The starting design is an antibody Fv lying across the β-sheet of ribosome hibernation protein YhbH. All structures and binding effects here are computed predictions, not experimental findings.

Target: MTVNFQYVNTDVSETLSNFTKEKLDKLFNRYEFLINATVRIKHDDNFHDKGKICDIELSLPGPRIFATSNEANYEVAVRATIKDLERQLKKRKEVYKVY

Starting design: VH: EVQLVESGGGLVQPGGSLRLSCAASGFTFSDYDMNWVRQAPGKGLEWVGEIRTKASGSTTHYAESVKGRFTISRDDSKNSLYLQMNSLKTEDTAVYYCARLSDWSGVNTKVVNYEHPWGQGTTVTVSS VL: DIVMTQTPLSLSVTPGQPASISCKSSQSRDDETANRLLNWVLQKPGQSPQRLIYEASNRDSGVPDRFSGSGSGTDFTLKISRVEAEDVGVYYCMQTFDYVTFGQGTKLEIK

In silico complex, binder last:
């Protein structure tokens, strides 16, 4: 499993990176067709009550899977993005079972 | 300065073959998916295909119109992208651009005005 | 595959007047995902294409603020608040979610 992190307009956090890797590791164990993940942790100054953004792109056979969340807290954003990725992965896995 | 420079265009007869090259500079080429896009005379832009990074399995994907006839490859040690075109048809006549189209998978330092560059294009003419 | 449909395909505008270009995708997406993967590209006469708008609404470096992008899901719009002579060219929407697809292009001319 390869996970690449990009921090945009915010300080790098090893704790947040490890938290995110742990969540992604569980996905990669459940969905063996996953190749890698790219994570973007971003702060958008245009928001008052949120602006902590987590973008994740998963590389796999066929079109990539992408999810994004914009929350008041990065851990909440990561959890929401992971939940969306799981929803999309479950759907993609059903397509692969047909083949 | 980020640059993409295509070469290898020319005149070829139907059924012939041609190999295009794209030299990249000013960015970490191996970190990015690369694309070929073409434009027939007087027509719009048409995506030809992509090649993904080594980290993503170096997979290639093609538009239906060229599948089976065109092959995309890359050489990360030479910062080069290639398009092998076989069994050329008159409808393949176009300007061919190499381009970095995905702004999602790249790690970017600040680059003024050219974050996702297109080359200048190279002309392929397929006629008798 | 995703089809991107632009309207109008041709637009003739008096200098100083606004212009609006629509782009519709054939597939429904949630707003955040669709916005992240929708771009506008401009090809000026005799030039290579260049990115104008990324992530549906963000202007690329050096793009004047009279250009604005909006929309979500399947419906996106590019607006020019006051068209200038230098704005002539062909505008394409481009999606990068399911490989890459361009709209047909909208040719902008000065009347």
């Amino acid at each position: 499993m390869t996970v690449n992190f990009q921090y945009v307009n915010t300080d790098v956090s090893e704790t947040l990176s490890n938290f995110t890797k742990e969540k992604l590791d569980k996905l990669f164990n459940r969905y063996e067709f996953l190749i890698n993940a790219t994570v973007r942790i971003k702060h958008d100054d245009n928001f008052h009550d949120k602006g902590k953004i987590c973008d994740i792109e998963l590389s796999l056979p066929g079109p990539r899977i992408f999810a994004t969340s914009n929350e008041a807290n990065y851990e909440v954003a990561v959890r929401a993005t992971i939940k969306d990725l799981e929803r999309q992965l479950k759907k993609r896995k059903e397509v692969y079972k047909v083949y | 300065e980020v640059q993409l420079v295509e070469s290898g265009g020319g005149l070829v007869q139907p059924g012939g073959s041609l190999r295009l090259s794209c030299a990249a500079s000013g960015f970490t080429f191996s970190d990015y998916d690369m694309n070929w896009v073409r434009q027939a005379p007087g027509k719009g832009l048409e995506w030809v295909g992509e090649i993904r990074t080594k980290a993503s399995g170096s997979t290639t994907h093609y538009a239906e119109s060229v599948k089976g006839r065109f092959t995309i490859s890359r050489d990360d040690s030479k910062n080069s992208l290639y398009l092998q075109m076989n069994s050329l048809k008159t409808e393949d006549t176009a300007v061919y651009y190499c381009a970095r189209l995905s702004d999602w998978s790249g790690v970017n330092t600040k680059v003024v005005n050219y974050e996702h560059p297109w080359g200048q294009g190279t002309t392929v003419t397929v006629s008798s | 595959d995703i089809v991107m449909t632009q309207t109008p395909l041709s637009l003739s505008v008096t200098p100083g007047q606004p212009a609006s270009i629509s782009c519709k995708s054939s597939q429904s997406r949630d707003d955040e995902t669709a916005n992240r993967l929708l771009n506008w590209v401009l090809q000026k006469p005799g030039q290579s294409p260049q990115r104008l708008i990324y992530e549906a609404s963000n202007r690329d470096s050096g793009v004047p603020d009279r250009f604005s992008g909006s929309g979500s899901g399947t419906d996106f719009t590019l607006k020019i608040s006051r068209v200038e002579a230098e704005d002539v060219g062909v505008y394409y929407c481009m999606q990068t979610f399911d490989y890459v697809t361009f709209g047909q292009g909208t040719k902008l001319e000065i009347k």

Numbering is sequential along each chain; H: and L: mark heavy- and light-chain residues, and target residues have no prefix. H:Trp104 rests on Arg40, Asp55, Glu57 and Phe66. H:Asp33 and H:Arg52 meet the loop spanning Leu60 to Arg64, while the light chain covers Pro63, Phe66 and Thr68. Each mutant is made from, and compared with, the best design so far: the reference.

## Mutant 1

Q: Evaluate H:Arg52 to Ser: better binder, worse binder, or equivalent?

A: A worse binder, by prediction. Arginine hydrogen-bonds to the backbone of Leu60 and Gly62 and lies against Arg64 despite their like charges. Serine is probably too short to do this, and the mutant has no reliable placement.

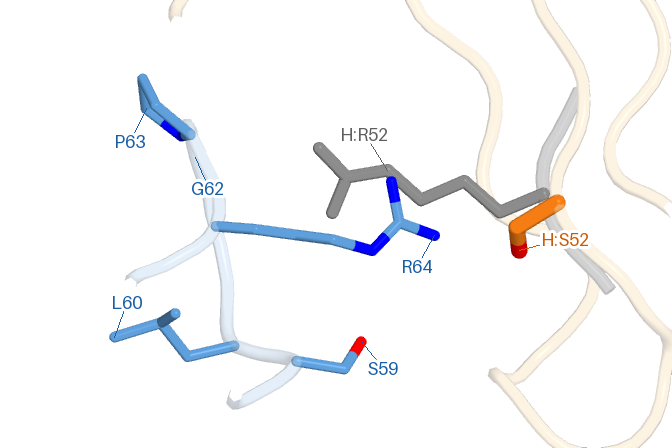
H:Arg52 (gray) to Ser (orange), overlaid on the earlier pose, with target residues Leu60, Gly62 and Arg64 (blue). Only one of the repeated predictions is pictured each time, with dashes for its possible hydrogen bonds; some don't hold up in repeat predictions, and the text doesn't count them.

## Mutant 2

Q: What are H:Ser56 to Asp, L:Thr33 to Ile and L:Arg36 to Leu likely to do to binding?

A: Likely enhance it, so this becomes the reference. H:Asp56 keeps the hydrogen bonds to Asn36 and Ser59 and adds a salt bridge to Arg64. L:Ile33 reaches Ala67 as well as Phe66. L:Leu36 meets Thr68, giving up Phe66 and an Asp55 salt bridge but removing a positive charge near Lys42. Any of these could contribute.

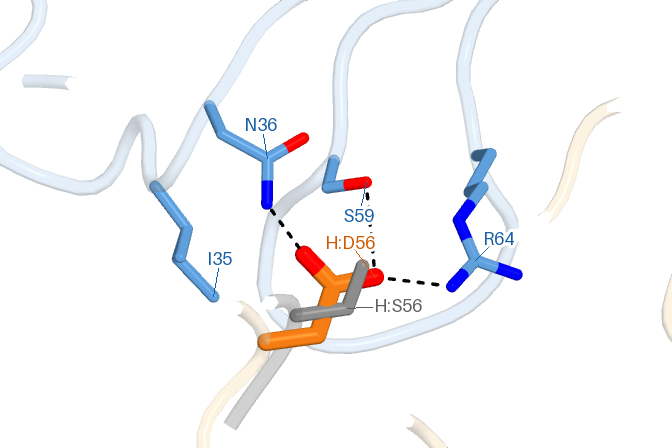
H:Ser56 to Asp, with Asn36, Ser59 and Arg64.

## Mutant 3

Q: Assume L:Ile33 to Met is introduced. Is binding predicted to drop?

A: Yes, it is predicted to drop sharply, and the binding geometry becomes uncertain. Compact, branched isoleucine may fit against Phe66 and Ala67 better than long, flexible methionine.

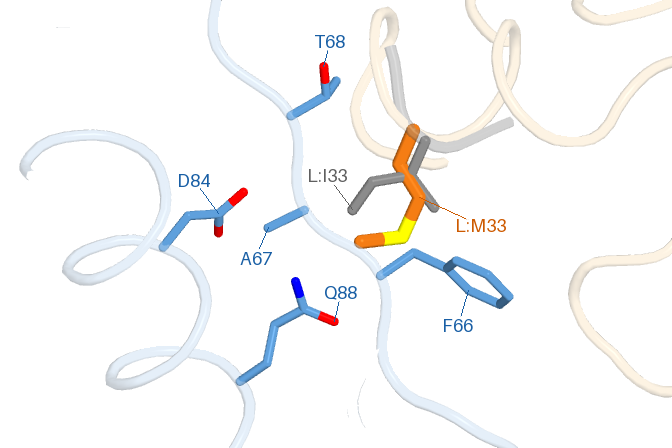
L:Ile33 to Met, with Phe66, Ala67 and Thr68.

## Mutant 4

Q: Would you call H:Arg52 to Asn a gain or a loss for binding?

A: A large predicted loss, with no dependable docking. Asparagine can donate hydrogen bonds, but presumably cannot reach the Leu60 and Gly62 backbone as arginine does.

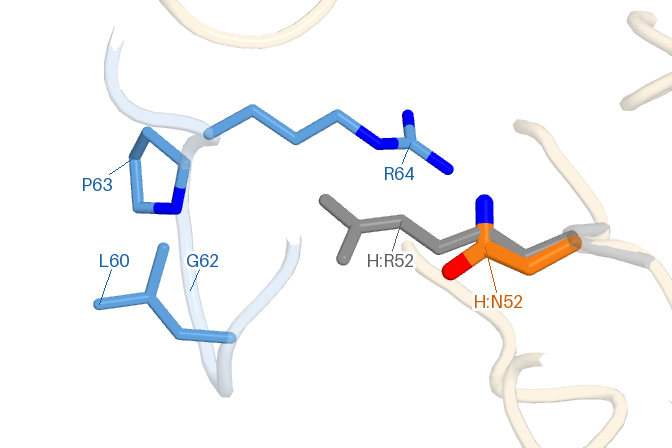
H:Arg52 to Asn, overlaid on the earlier pose, with Leu60, Gly62 and Arg64.

## Mutant 5

Q: Evaluate L:Leu37 to Trp: better binder, worse binder, or equivalent?

A: A far worse binder, as modelled. Leucine sits against Phe66, where a bulky indole may not fit. No trustworthy complex emerges to confirm this.

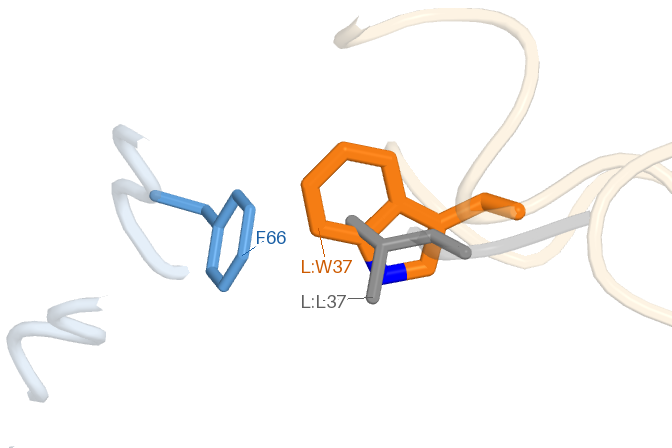
L:Leu37 to Trp, with Phe66.

## Mutant 6

Q: What's H:Ser105 to Thr likely to do to binding?

A: Likely diminish it. Serine grazes Glu57, whereas threonine grazes Thr38, and L:Arg29 no longer lies near Arg92. These small shifts do not explain the decline.

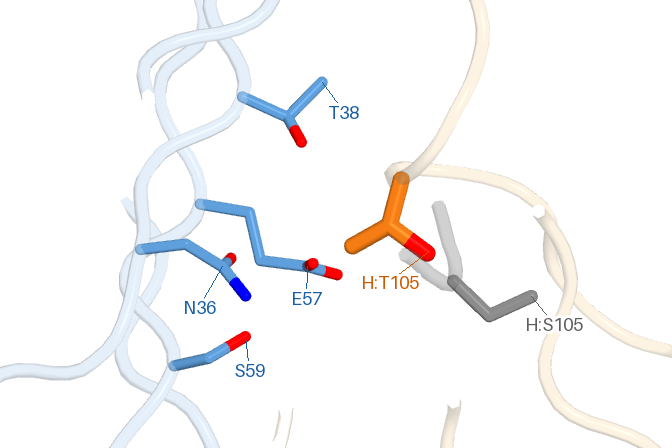
H:Ser105 to Thr, with Thr38 and Glu57.

## Mutant 7

Q: Assume H:Val107 to Thr, L:Ile33 to Ala and L:Leu36 to Tyr are introduced. Is binding predicted to drop?

A: Yes, predicted to drop. L:Ala33 keeps Phe66 but loses Ala67, L:Tyr36 retains Thr68, and H:Thr107 brushes Asn4 and Phe5 instead of Asn4, Gln6 and Thr38. Neighbouring heavy-chain residues gain contacts with Phe5, Gln6 and Tyr7. Lost packing may outweigh those gains, but no swap is isolated.

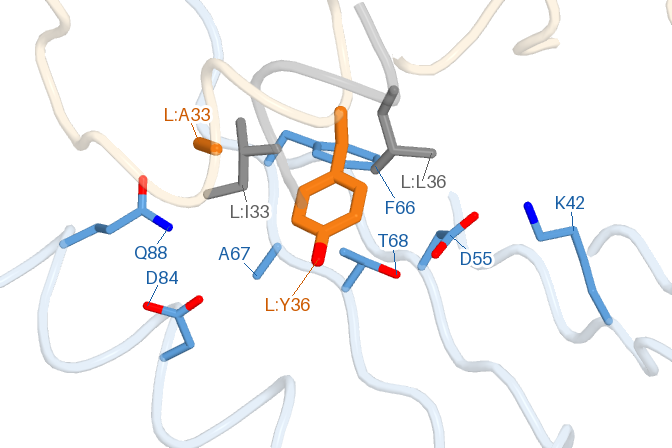
L:Ile33 to Ala and L:Leu36 to Tyr, with Phe66, Ala67 and Thr68.

## Mutant 8

Q: In your view, are H:Asp56 to Val, H:Asn108 to Gln and H:Lys110 to Thr together a gain or a loss?

A: Seemingly neither; the prediction is a wash, and the reference stays. H:Val56 trades polar bonds for packing against Ile35 and Ser59. H:Gln108 engages Phe5 rather than skimming Asn4, and H:Thr110 remains peripheral. H:Arg52 shifts its hydrogen bonding from the loop backbone to Ser59, H:Gly106 bonds to Asn4, and H:Glu50 pairs with Arg64, perhaps replacing the lost salt bridge.

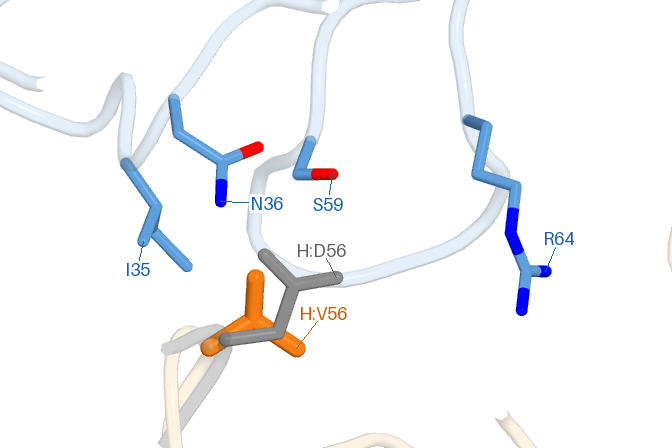
H:Asp56 to Val, with Ile35, Ser59 and Arg64.

## Mutant 9

Q: Evaluate L:Arg29 to Leu: better binder, worse binder, or equivalent?

A: A much worse binder is predicted, with no settled position on the target. Removing a positive charge near Arg92 looks helpful on paper, so the contacts leave this unexplained.

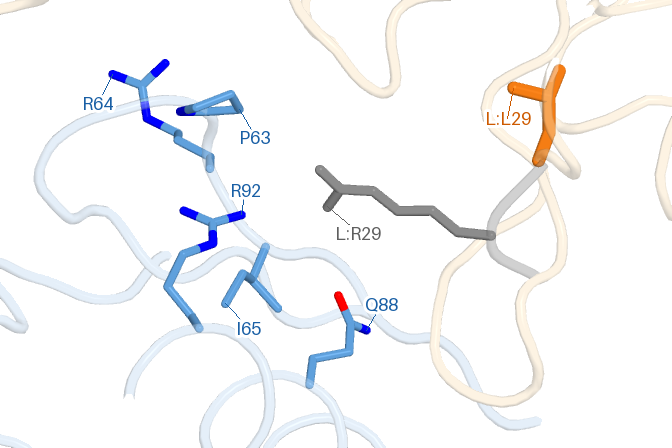
L:Arg29 to Leu, with Gln88 and Arg92.

## Mutant 10

Q: What's L:Glu32 to Arg likely to do to binding?

A: Likely enhance it, and the swap joins the reference. Glutamate leans on Thr68, while arginine makes no lasting target contact. L:Arg29 is no longer close to Arg92, possibly easing repulsion, but mutants 6 and 8 share that change without improving. The cause remains unclear.

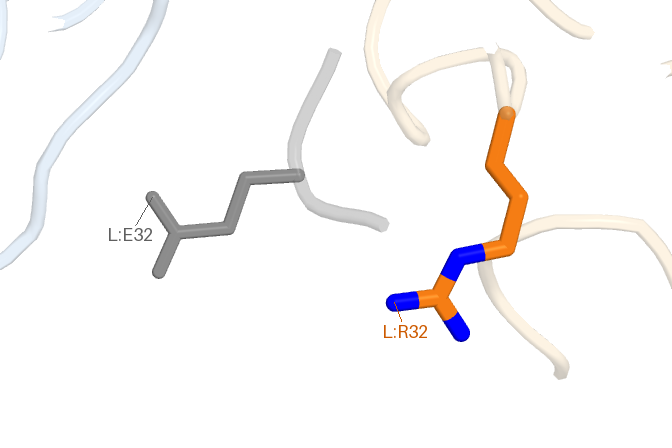
L:Glu32 to Arg, with the old binder overlaid on the new pose and no target residue close enough to draw.

## Mutant 11

Q: Assume H:Gly106 to Pro, H:Val107 to Thr and L:Leu36 to Arg are introduced. Is binding predicted to drop?

A: Yes, a steep drop is predicted. In the reference, the H:Gly106 backbone bonds to Asn4, H:Val107 grazes Asn4, and L:Leu36 now rests on Phe66. Restoring arginine might revive repulsion with Lys42, but three swaps and an uncertain structure prevent assigning blame.

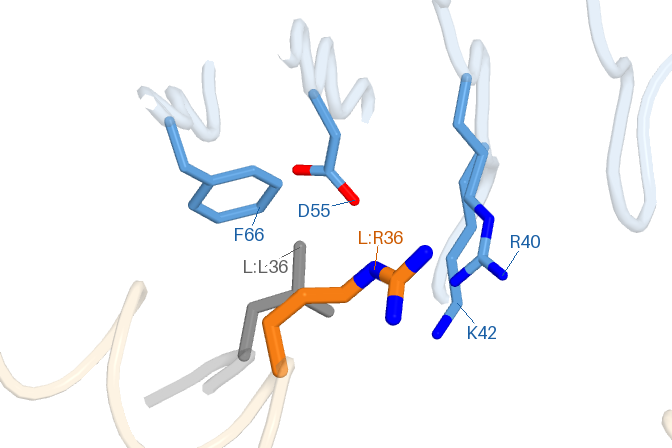
L:Leu36 to Arg, with Lys42, Asp55 and Phe66.

## Mutant 12

Q: Would you judge H:Asp56 to Ser a gain or a loss for binding?

A: A large loss, as computed. Serine keeps the Asn36 hydrogen bond but loses the Ser59 bond and the Arg64 salt bridge. This reversal isolates one swap from mutant 2 and suggests that the carboxylate matters.

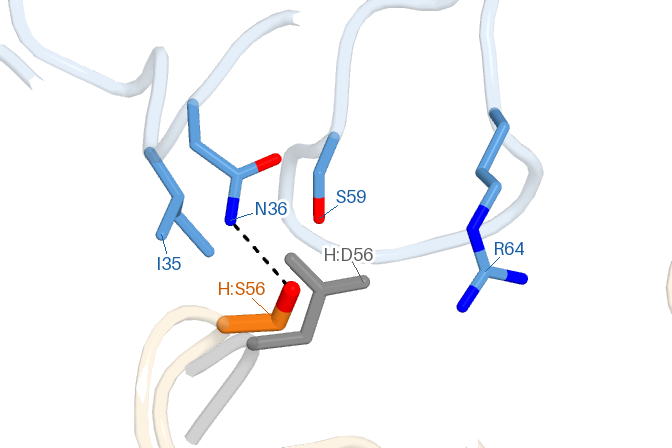
H:Asp56 to Ser, with Asn36, Ser59 and Arg64.

## Mutant 13

Q: Evaluate H:Arg52 to Gln: better binder, worse binder, or equivalent?

A: Predicted to be far worse, with no convincing placement. Glutamine is longer than serine or asparagine, yet holding Leu60 and Gly62 seems to need arginine's full reach and guanidinium group.

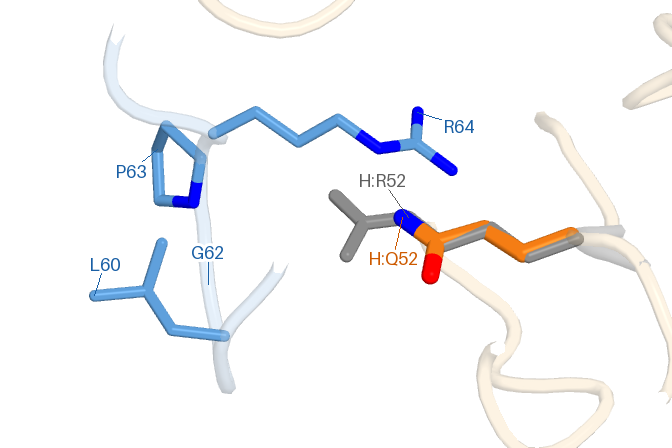
H:Arg52 to Gln, overlaid on the earlier pose, with Leu60, Gly62 and Arg64.

## Mutant 14

Q: What's H:Gly106 to Pro alone likely to do to binding?

A: Likely enhance it greatly, making this the reference. The backbone hydrogen bond to Asn4 survives, and new ones link H:Asp103 to Arg40 and both H:Ser105 and H:Val107 to Gln6. Proline restricts a backbone that glycine leaves flexible, and may hold the loop in a shape suited to the sheet. Mutant 11 therefore probably suffers from its other swaps, or from the combination.

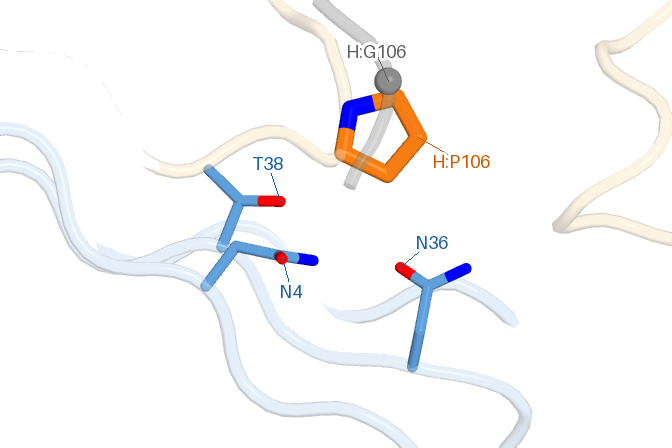
H:Gly106 to Pro, with Asn4, Asn36 and Thr38.

## Mutant 15

Q: Assume L:Leu37 to Trp is introduced into this reference. Is binding predicted to drop?

A: Yes, predicted to fall heavily, as in mutant 5. Leucine still contacts Phe66, and the mutant again cannot be placed reliably. The intervening swaps apparently make no room for tryptophan.

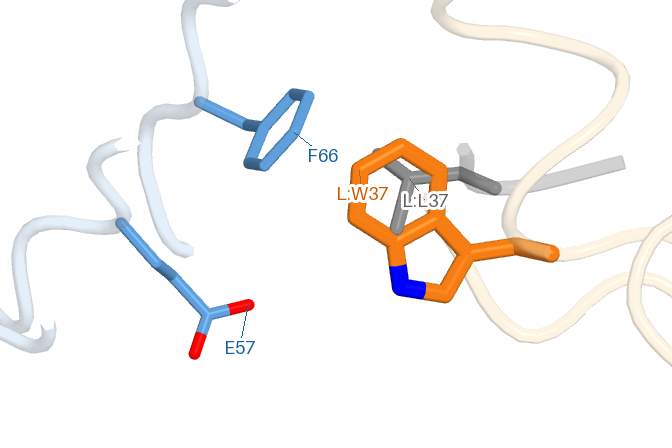
L:Leu37 to Trp, with Glu57 and Phe66.

## Mutant 16

Q: Would you count H:Asp56 to Ser, H:Val107 to Thr and L:Asn58 to Lys as a gain or a loss?

A: A major predicted loss, with the complex left undefined. In the reference, H:Asp56 bonds to Asn36, Ser59 and Arg64, the H:Val107 backbone bonds to Gln6, and L:Asn58 has no consistent contact. Given mutant 12, losing aspartate is the likeliest cause, though the others may contribute.

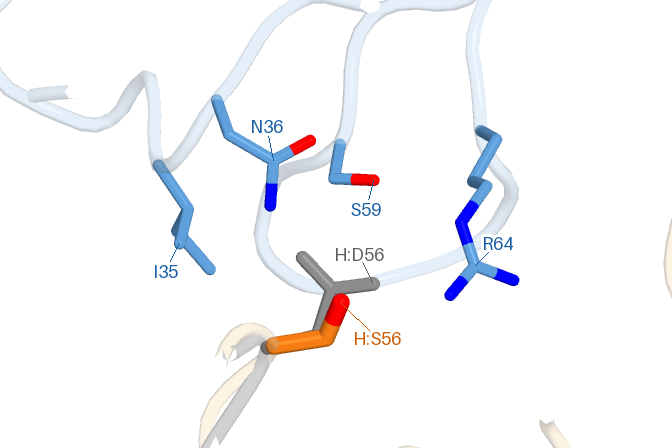
H:Asp56 to Ser, overlaid on the earlier pose, with Asn36, Ser59 and Arg64.

## Mutant 17

Q: Evaluate H:Arg52 to Glu, H:Trp104 to Thr and H:Lys110 to Ile: better binder, worse binder, or equivalent?

A: A far worse binder is expected, and no clear docking results. The swaps remove the arginine holding Leu60 and Gly62, the indole spread across the sheet, and the lysine against Val12. Losing H:Arg52 could suffice, so the cost of the others is unknown.

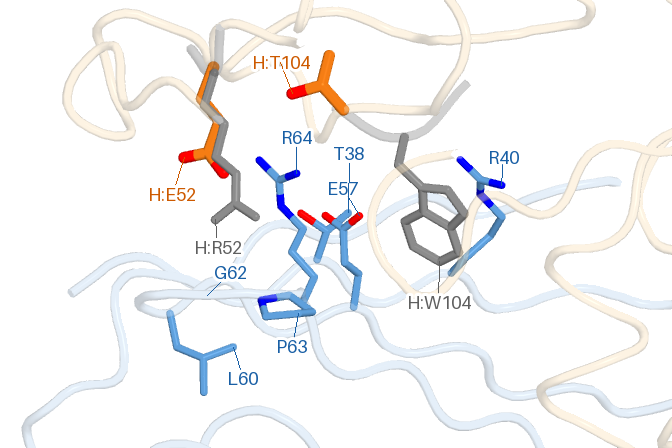
H:Trp104 to Thr and H:Arg52 to Glu, overlaid on the earlier pose, with Arg40, Glu57, Leu60 and Arg64.

## What the target wants

The best design is mutant 14, predicted to bind far better than the start, with a confidently modelled interface. It carries H:Ser56 to Asp, H:Gly106 to Pro, L:Glu32 to Arg, L:Thr33 to Ile and L:Arg36 to Leu.

Final design: VH: EVQLVESGGGLVQPGGSLRLSCAASGFTFSDYDMNWVRQAPGKGLEWVGEIRTKADGSTTHYAESVKGRFTISRDDSKNSLYLQMNSLKTEDTAVYYCARLSDWSPVNTKVVNYEHPWGQGTTVTVSS VL: DIVMTQTPLSLSVTPGQPASISCKSSQSRDDRIANLLLNWVLQKPGQSPQRLIYEASNRDSGVPDRFSGSGSGTDFTLKISRVEAEDVGVYYCMQTFDYVTFGQGTKLEIK

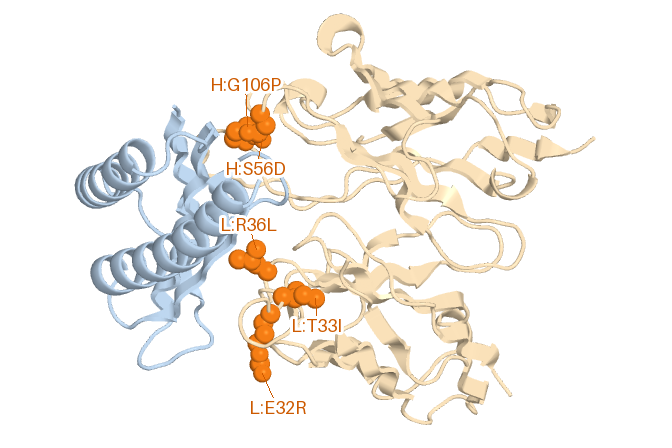
The final complex, with the target pale blue, the binder pale orange and side chains changed from the start as orange spheres.

At the target's loop, the predictions favor a long hydrogen-bond donor, H:Arg52, for the Leu60 and Gly62 backbone, with the carboxylates of H:Asp33 and H:Asp56 pairing with Arg64.

On the sheet, they favor rigid H:Pro106, in a loop whose backbone bonds to the strand from Asn4 to Tyr7. Aromatic H:Trp104 supplies broad packing, while H:Asp103 and L:Glu55 pair with Arg40 and Lys42, respectively, though none of these three is tested alone.

Around Phe66, they favor medium-sized aliphatic side chains, L:Leu36 and L:Leu37. Isoleucine also outperforms methionine at L:33, although it is not among the final contacts. Arginine is preferred at L:29 and L:32 for unclear reasons.

The predictions argue against shortening H:Arg52, returning H:Asp56 to serine, putting threonine at H:105, or placing tryptophan at L:37.